# An antibody Fv against a Microbacteriaceae endonuclease domain-containing protein

Let's begin with an arginine. It sits in a short, positively charged helix near the N terminus of our target, an endonuclease domain-containing protein from Microbacteriaceae, and loops from both antibody chains gather around it.

Here is the target, possibly one domain of the full protein: MVRFRLRRLGIGVRCQVTIGGVGRVDFVIGDCLILEADGGTHDGDGRHRDRVRDATAMALGFVTLRFDTAQILHDWPLVEAAVLAALDRGLHLSV

And here is the starting Fv: VH: EVKLEESGGGLVQPGGSMKLSCVASGFSFSYRNFNWVRQSPEKGLEWVAEILGNIGEVGTHYAESVKGRFTISRDDSKSSVYLQMNNLRPEDTGIYYCTRRSYDNLGYWGQGTLVTVSA VL: DIVLTQSPASLAVSLGQRATISCRASESVSYEGESFMNWFQQKPGQPPKLLIYSASKLQSGVPARFSGSGSGTDFSLNIHPMEEDDIAMYFCQQSADRPYTFGGGTKLEIK

Structure prediction before any mutation:
Amino acid sequence: MVRFRLRRLGIGVRCQVTIGGVGRVDFVIGDCLILEADGGTHDGDGRHRDRVRDATAMALGFVTLRFDTAQILHDWPLVEAAVLAALDRGLHLSV
Amino acid sequence: EVKLEESGGGLVQPGGSMKLSCVASGFSFSYRNFNWVRQSPEKGLEWVAEILGNIGEVGTHYAESVKGRFTISRDDSKSSVYLQMNNLRPEDTGIYYCTRRSYDNLGYWGQGTLVTVSA
Amino acid sequence: DIVLTQSPASLAVSLGQRATISCRASESVSYEGESFMNWFQQKPGQPPKLLIYSASKLQSGVPARFSGSGSGTDFSLNIHPMEEDDIAMYFCQQSADRPYTFGGGTKLEIK
């Protein structure tokens, strides 16, 4: 769903990308904008692991937008607005 | 407030050319997608062309009836979308709307500009 | 091309009553659990105004008396209660596949 919706906007994404030091992320736009789509409810350990991954990715020059399934399914306009705002700020472009 | 303001319509003879303009304001223009849609009594509402904000995807699409005759373009520095129309036919007559994609739909529309193609 | 057939072509409804407009697509406009069917209102001298997107989702600023339903090929727009401000033309539109197409329209009037 995420890739399909973004492609309809002219936004190409790479899926299931392995980033050294971070692991596998759901989507990358441009050079360094990560999108993560979290399925289900996370427990405390899962949320901690996500925060560690996001901080690690940031240190490596990536920016992460993280959404849960409810946002993707029921509030896509918010997801799209966040992605477009990141693009407007150039967060998908490497230095 | 999102605004789309079309201009450039008028009367033209068959075989003639015309260029429509759409000036956008109230939002960041880059990476947004735009369409031209026309309306006539005979054919109703008819999608004409699309231009994407492009990151890695094909940037323009056309209705079959206008391919090779119409060219959609954009100038991000002027926040403007254009429709160059060549070899105009009487069936191209109608009100031409500039629309901006909101979500997966045509959520924002201009007031339209009338194009009349007749001898 | 995906052909959209609206019915009825004209509808008269008493104030406060329910208006129902149908749209049938020649092919499914649903993909991965999402229906790419939209509804527009158009008053004389004005551009179309988006009411409903994704078959059932209400556009910002549109009154809650408008609702949409359906999936696959069969869709409906519902207006309840009918108000004088709702006198207009109504169009369905699919964005599932290019070329994007519109229904022929339904004229809604007060009975």

Every structure and outcome we discuss reflects a computational prediction, and none is a laboratory measurement. Numbering runs sequentially along each chain. Antibody residues carry VH or VL, and the rest belong to the target.

Our arginine is Arg8. Just before it come Phe4, Arg5 and Arg7, and after Leu9 comes the loop Gly10, Ile11, Gly12. A second helical surface offers Pro77, Glu80, Leu84, Leu87 and Asp88. A script chooses the substitutions, and each trial builds on the running best.

Trial 1. Applied to this binder, VL Ala96Leu is predicted to benefit binding. This CDR-L3 position keeps its backbone hydrogen bond to Arg8, and the longer side chain now reaches Phe4. That added hydrophobic contact is the likely explanation, and the design becomes our running best.

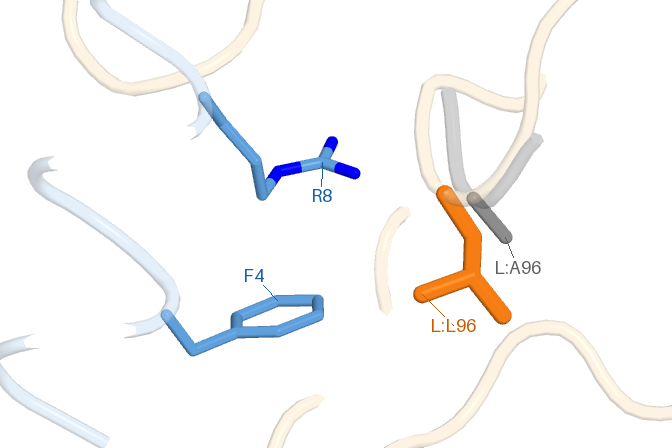
VL Ala96Leu beside Phe4 and Arg8, with the old side chain gray, the new one orange and the target's residues blue. Dashes in these pictures mark polar contacts in a single prediction; some don't hold up in repeat predictions, and the text doesn't count them.

Trial 2. With VH Leu52Ile + Glu57Leu + Tyr103Trp, predicted binding comes out far weaker than for the running best. In CDR-H2, VH Leu52 lies against Gly10 and VH Glu57 pairs with Arg7, while VH Tyr103 in CDR-H3 rests on Pro77 and Glu80. The variant has no reliable docked structure. Tryptophan may be too bulky, but we cannot separate the three changes.

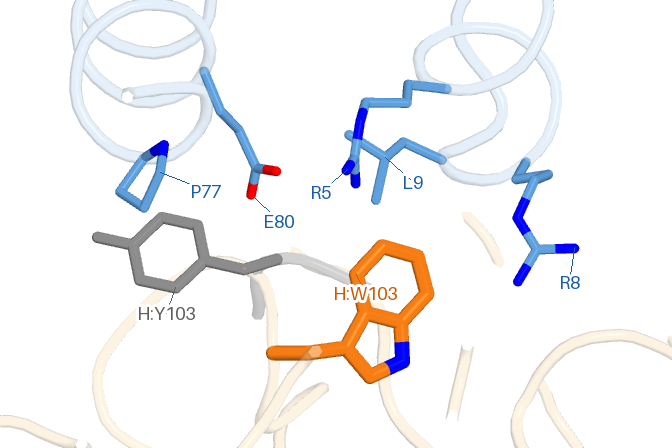
VH Tyr103Trp laid onto the earlier design's pose, near Arg8, Pro77 and Glu80.

Trial 3. For VH Tyr31Gly + Asn33Phe + Tyr103Glu, predicted affinity goes sharply down. Again the prediction cannot place the antibody with confidence. In CDR-H1, glycine removes a ring touching Leu87 and His92, and phenylalanine replaces a side chain hydrogen-bonded to the Leu9 backbone. The new glutamate would also sit near Glu80. Any of these could hurt.

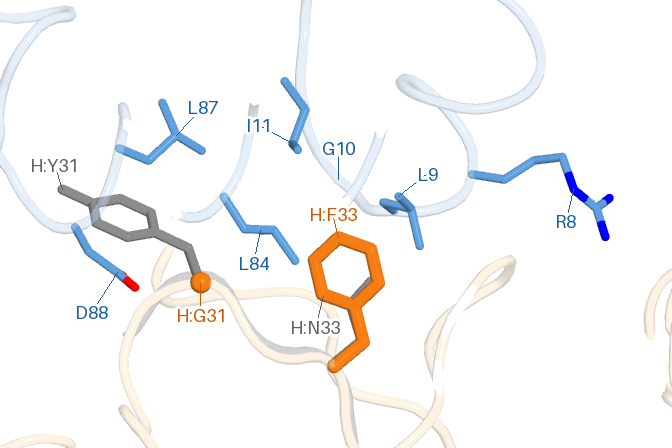
VH Asn33Phe and Tyr31Gly laid onto the earlier design's pose, near Leu9, Leu84 and Leu87.

Trial 4. VH Ile55Val + Arg101Pro and VL Phe36Leu together are predicted to be detrimental to binding. VH Val55 preserves the backbone bonds to Gly10 and Gly12. Proline removes a positive charge near Arg8, yet VH Asp104 loses its salt bridge to that arginine, perhaps because CDR-H3 shifts. In CDR-L1, the leucine still touches Phe4 but no longer Arg5.

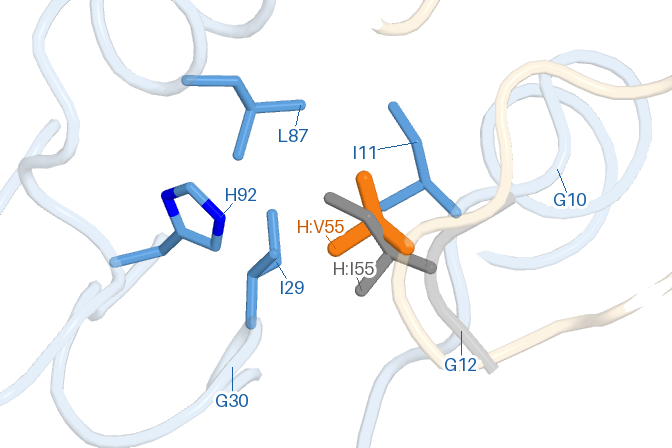
VH Ile55Val beside Gly10, Ile11, Gly12 and Leu87.

Trial 5. With VH Ser28Lys + Asp104Trp, modelled binding is far weaker, and no dependable pose emerges. We give up a serine hydrogen bond to Asp88 and the aspartate's salt bridges to Arg5 and Arg8. Putting a large neutral ring beside two arginines is a plausible cause, although the lysine may contribute.

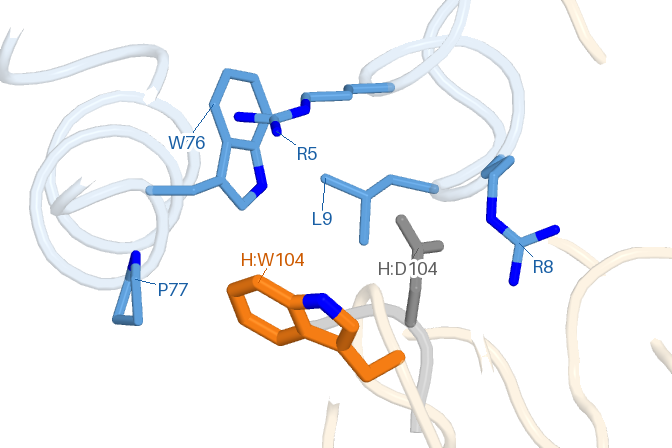
VH Asp104Trp near Arg5, Arg8 and Trp76.

Trial 6. For VH Tyr103Phe with VL Glu32Ser + Phe36Met, the affinity prediction points down. VH Phe103 stays on Pro77 but lets go of Glu80. The serine lacks the glutamate's hydrogen bond to the Met1 backbone, and the methionine only grazes Phe4. These small losses probably add up.

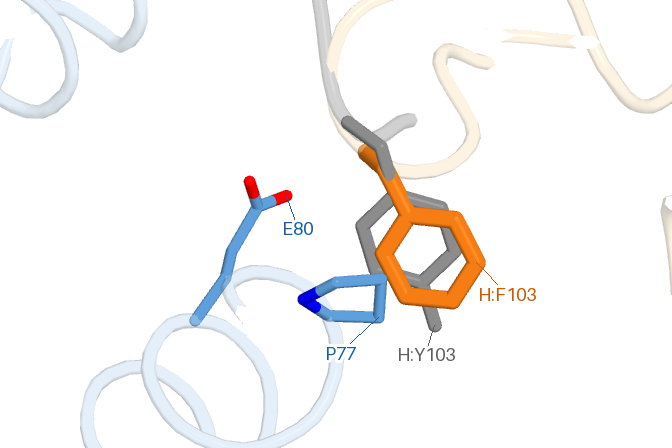
VH Tyr103Phe beside Pro77 and Glu80.

Trial 7. VH Tyr103Ser with VL Glu34Asn is predicted to help binding. The serine trades contact with Pro77 for hydrogen bonds to Arg5, Trp76 and Glu80. It also touches Leu9, and its backbone bonds to both Arg8 and Glu80. A small polar residue seems to fit between the helices where a ring cannot. VL Asn34 holds Arg5 by a hydrogen bond in place of a salt bridge. We carry both forward, without knowing each one's share.

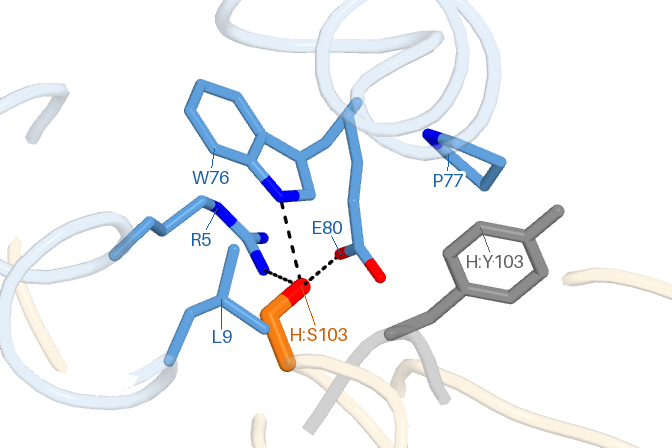
VH Tyr103Ser among Arg5, Leu9, Trp76 and Glu80.

Trial 8. With VH Asn33Val + Ile55Val and VL Gln59His, predicted binding comes out stronger than for the running best. VH Val33 gives up a hydrogen bond but stays against Leu9, which now also meets VH Leu52 and the backbone of VH Gly53. VH Val55 bonds backbone to backbone with both Gly10 and Gly12. CDR-H2 appears to settle more closely on the target, while VL His59 makes no lasting contact. All three stay.

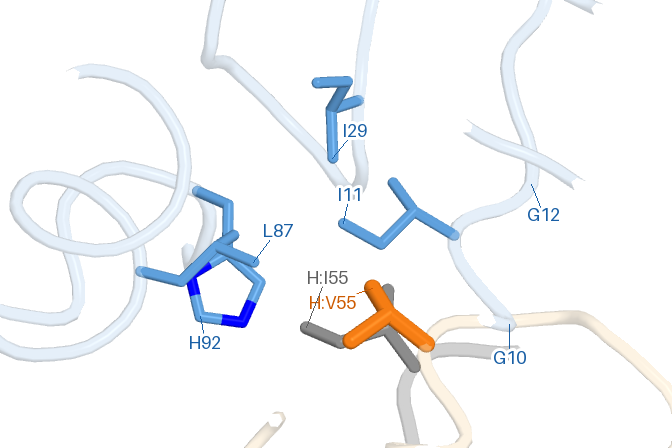
VH Ile55Val against Gly10, Ile11, Gly12 and Leu87.

Trial 9. For VH Ser103Arg alone, expected affinity falls steeply. The complex no longer has a confident structure. Arginine might look like a partner for Glu80, but the serine is tucked among Arg5, Arg8, Leu9 and Trp76. A long cation probably finds too little room and too much positive charge there.

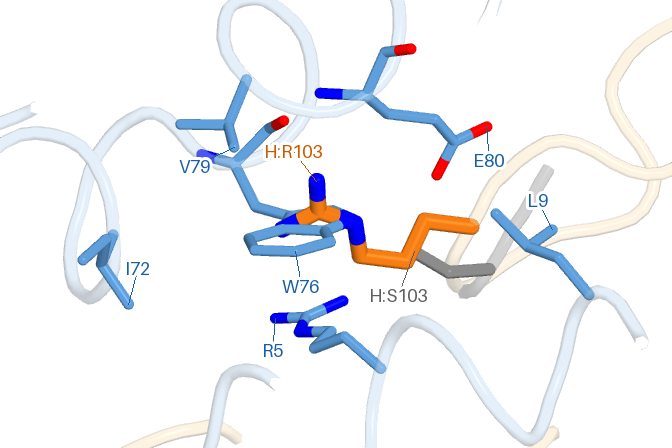
VH Ser103Arg laid onto the earlier design's pose, among Arg5, Leu9, Trp76 and Glu80.

Trial 10. VH Val55Ile + Glu57Arg with VL Asn34Glu is predicted to be strongly detrimental. Two of these restore starting residues: the isoleucine loses the backbone bond to Gly12, and the glutamate regains its salt bridge to Arg5. VH Arg57 abandons Arg7 and the whole Gly10 to Gly12 stretch. Repulsion from Arg7 is a natural suspect, though we have not isolated it.

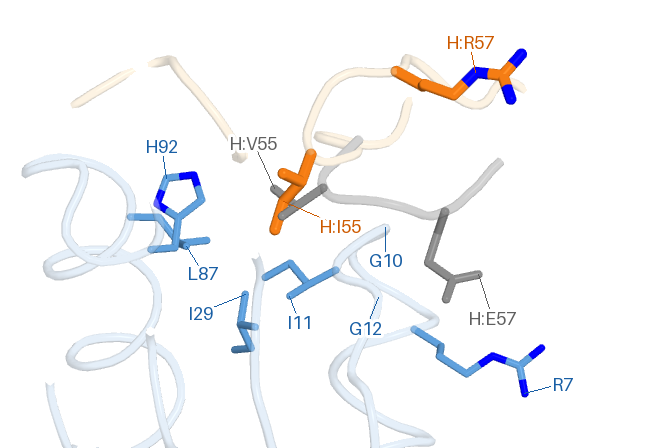
VH Val55Ile and Glu57Arg near Arg7, Gly10, Gly12 and Leu87.

Trial 11. With VH Tyr31Glu, computed binding is far weaker than for the running best. This single change leaves the docking uncertain. The tyrosine rests on Leu87, so glutamate would bring a charge onto a hydrophobic patch, next to acidic Asp88. Together with the earlier glycine, this suggests the ring's packing matters.

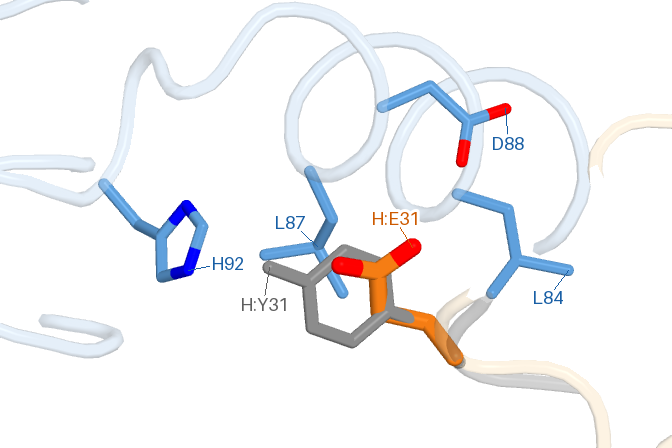
VH Tyr31Glu laid onto the earlier design's pose, near Leu84, Leu87 and Asp88.

Trial 12. For VH Ser28Ile with VL Tyr31Asn + Asn34Tyr, predicted affinity drops. VH Ile28 and VL Tyr34 still touch Asp88 and Arg5, respectively, but the hydrogen bonds are gone. VL Asn31 only brushes Phe4, where the tyrosine sat firmly. We seem to have traded away both polar partners and aromatic packing.

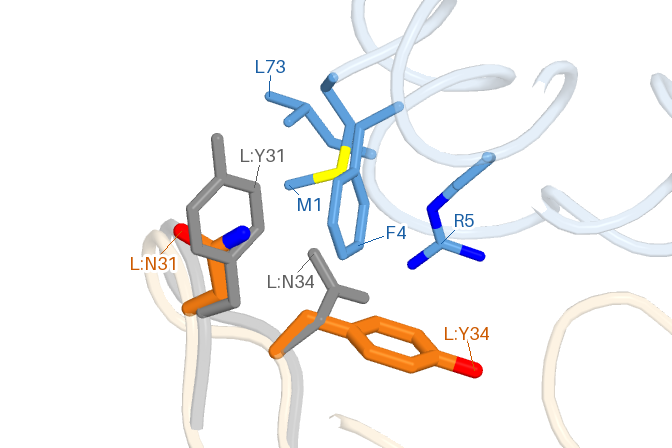
VL Asn34Tyr and Tyr31Asn near Met1, Phe4 and Arg5.

Trial 13. VH Asn54Phe with VL Phe36Ile + Tyr53Glu + Leu96Asn is predicted to harm binding greatly. VH position 54 hardly meets the target either way. VL Ile36 pulls back from Phe4, Arg5 and Arg8, the framework residue VL Glu53 leaves Pro77, and VL Asn96 lacks the backbone bond to Arg8. Much of the light chain's grip goes at once, which probably explains the loss.

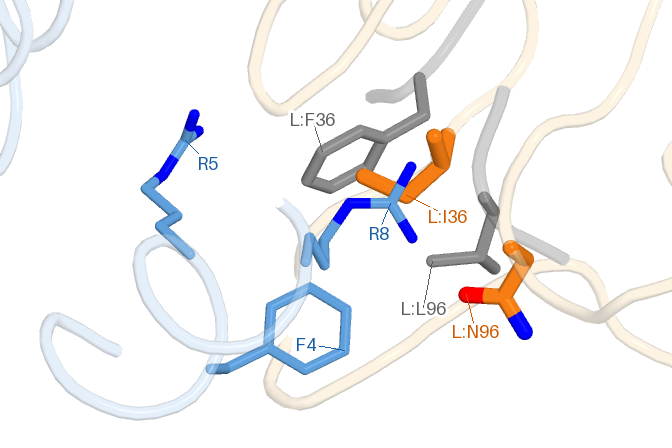
VL Phe36Ile and Leu96Asn near Phe4, Arg5 and Arg8.

Trial 14. With VH Glu57Leu + Val58Pro + Asn105Tyr and VL Ser30Asp, predicted binding comes out stronger. VH Leu57 exchanges the Arg7 salt bridge for packing on that arginine, stays along Gly10 to Gly12, and adds a backbone bond to Gly10. VH Tyr105 grazes Pro77, and the other two make no steady contact, though proline may stiffen CDR-H2. The same leucine appears in trial 2, so its companions or background evidently matter. We keep all four.

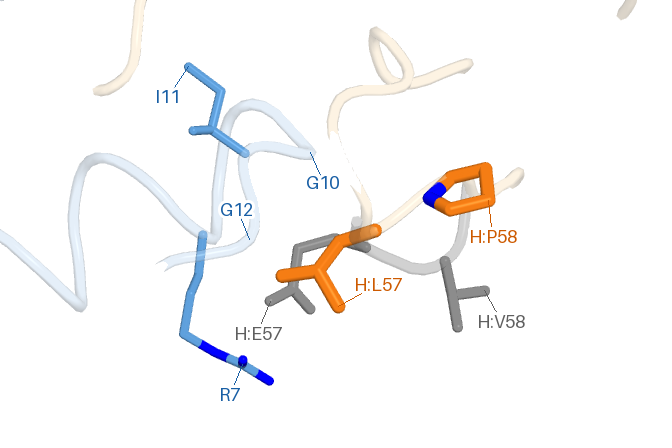
VH Glu57Leu and Val58Pro beside Arg7, Gly10, Ile11 and Gly12.

Trial 15. For VH Arg101Asp with VL Ser95Leu + Leu96Ala, the affinity prediction is down. An acid near Arg8 sounds attractive, but the aspartate forms no salt bridge and forfeits the arginine's hydrogen bond to the Arg8 backbone. VL Leu95 keeps its own backbone bond. VL Ala96 loses Phe4 and its bond to Arg8, consistent with trial 1.

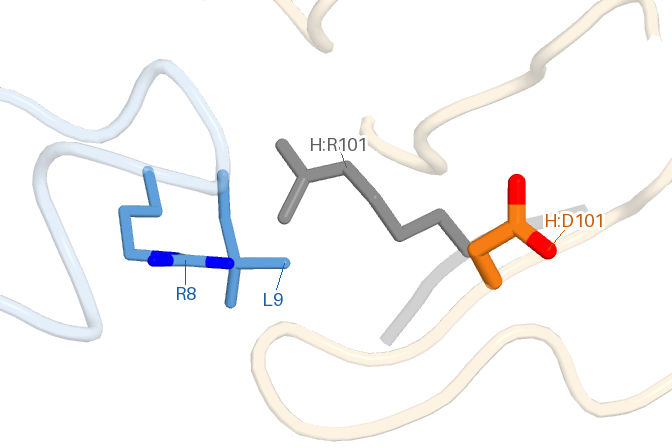
VH Arg101Asp near Arg8 and Leu9.

Trial 16. VL Glu32Val + Phe36Lys is predicted to be very damaging to binding. Valine touches Met1 but cannot reproduce the glutamate's hydrogen bond. Lysine gives up Phe4 and brings a positive charge close to Arg5. VH Ser103 also loses its bonds to Arg5 and Arg8, suggesting that the disturbance spreads across both chains.

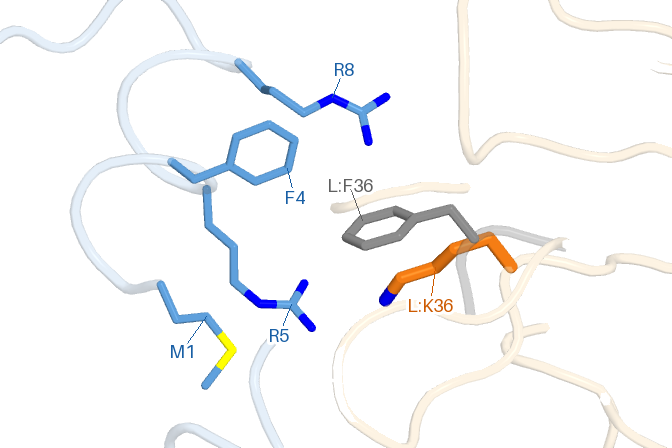
VL Phe36Lys near Met1, Phe4, Arg5 and Arg8.

Trial 17. With VH Ser102Gln + Tyr105Phe and VL Ser95Ala, predicted binding comes out about equal to the running best. Both VH positions remain marginal, and VL Ala95 still holds Arg8 through its backbone. VH Asp104 gains a salt bridge to Arg8 while VH Ser103 loses bonds to Arg5 and Arg8, which may cancel out. The running best stands.

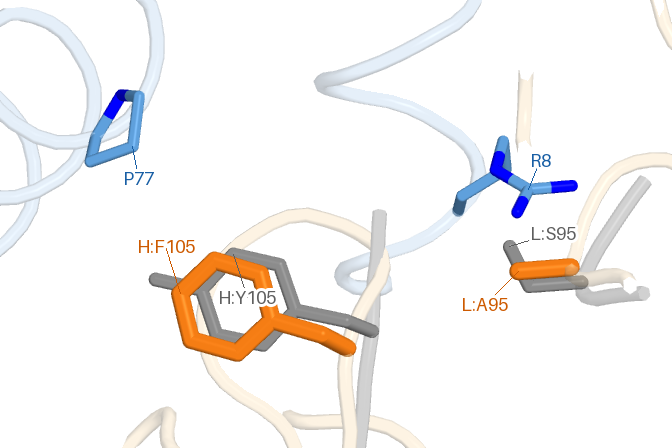
VL Ser95Ala and VH Tyr105Phe, with Arg8 and Pro77.

Our best design overall is the one from trial 14, predicted with a confident interface to bind far better than the start. It carries VH Asn33Val + Ile55Val + Glu57Leu + Val58Pro + Tyr103Ser + Asn105Tyr and VL Ser30Asp + Glu34Asn + Gln59His + Ala96Leu.

Here is its sequence: VH: EVKLEESGGGLVQPGGSMKLSCVASGFSFSYRVFNWVRQSPEKGLEWVAEILGNVGLPGTHYAESVKGRFTISRDDSKSSVYLQMNNLRPEDTGIYYCTRRSSDYLGYWGQGTLVTVSA VL: DIVLTQSPASLAVSLGQRATISCRASESVDYEGNSFMNWFQQKPGQPPKLLIYSASKLHSGVPARFSGSGSGTDFSLNIHPMEEDDIAMYFCQQSLDRPYTFGGGTKLEIK

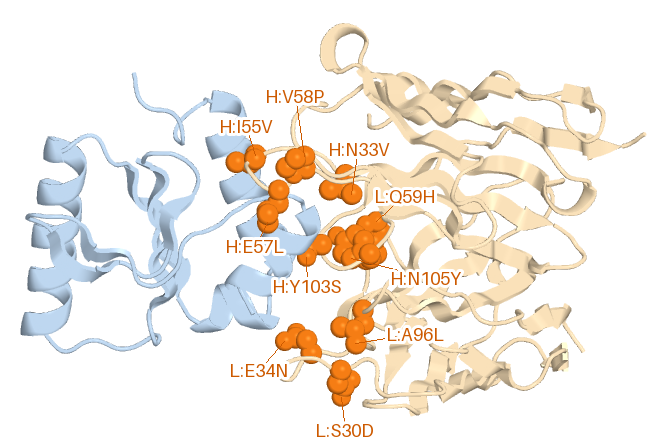
The whole final complex, with the target pale blue, the binder pale orange and side chains that differ from the start as orange spheres.

So what does this target want? Around its arginine-rich helix, the predictions favor small, polar VH Ser103, acidic VH Asp104 and hydrogen-bonding VL Asn34, with the backbone of VL positions 95 and 96 holding Arg8. Phe4 wants hydrophobic neighbors: leucine at VL 96 and aromatic rings at VL 31 and 36.

Along Leu9 to Gly12, they favor aliphatic residues at VH 33, 52, 55 and 57, with backbone hydrogen bonds from CDR-H2. On the other helical surface, they favor VH Tyr31 on Leu87, with VH Ser28 and Arg32 as polar partners for Asp88.

The changes to avoid are a large or charged side chain at VH 103, an acid at VH 31, loss of the ring at VL 36, and new positive charges facing Arg5 or Arg7. Only VL Ala96Leu, VH Ser103Arg and VH Tyr31Glu are tried alone, so the other preferences are inferences from combined substitutions.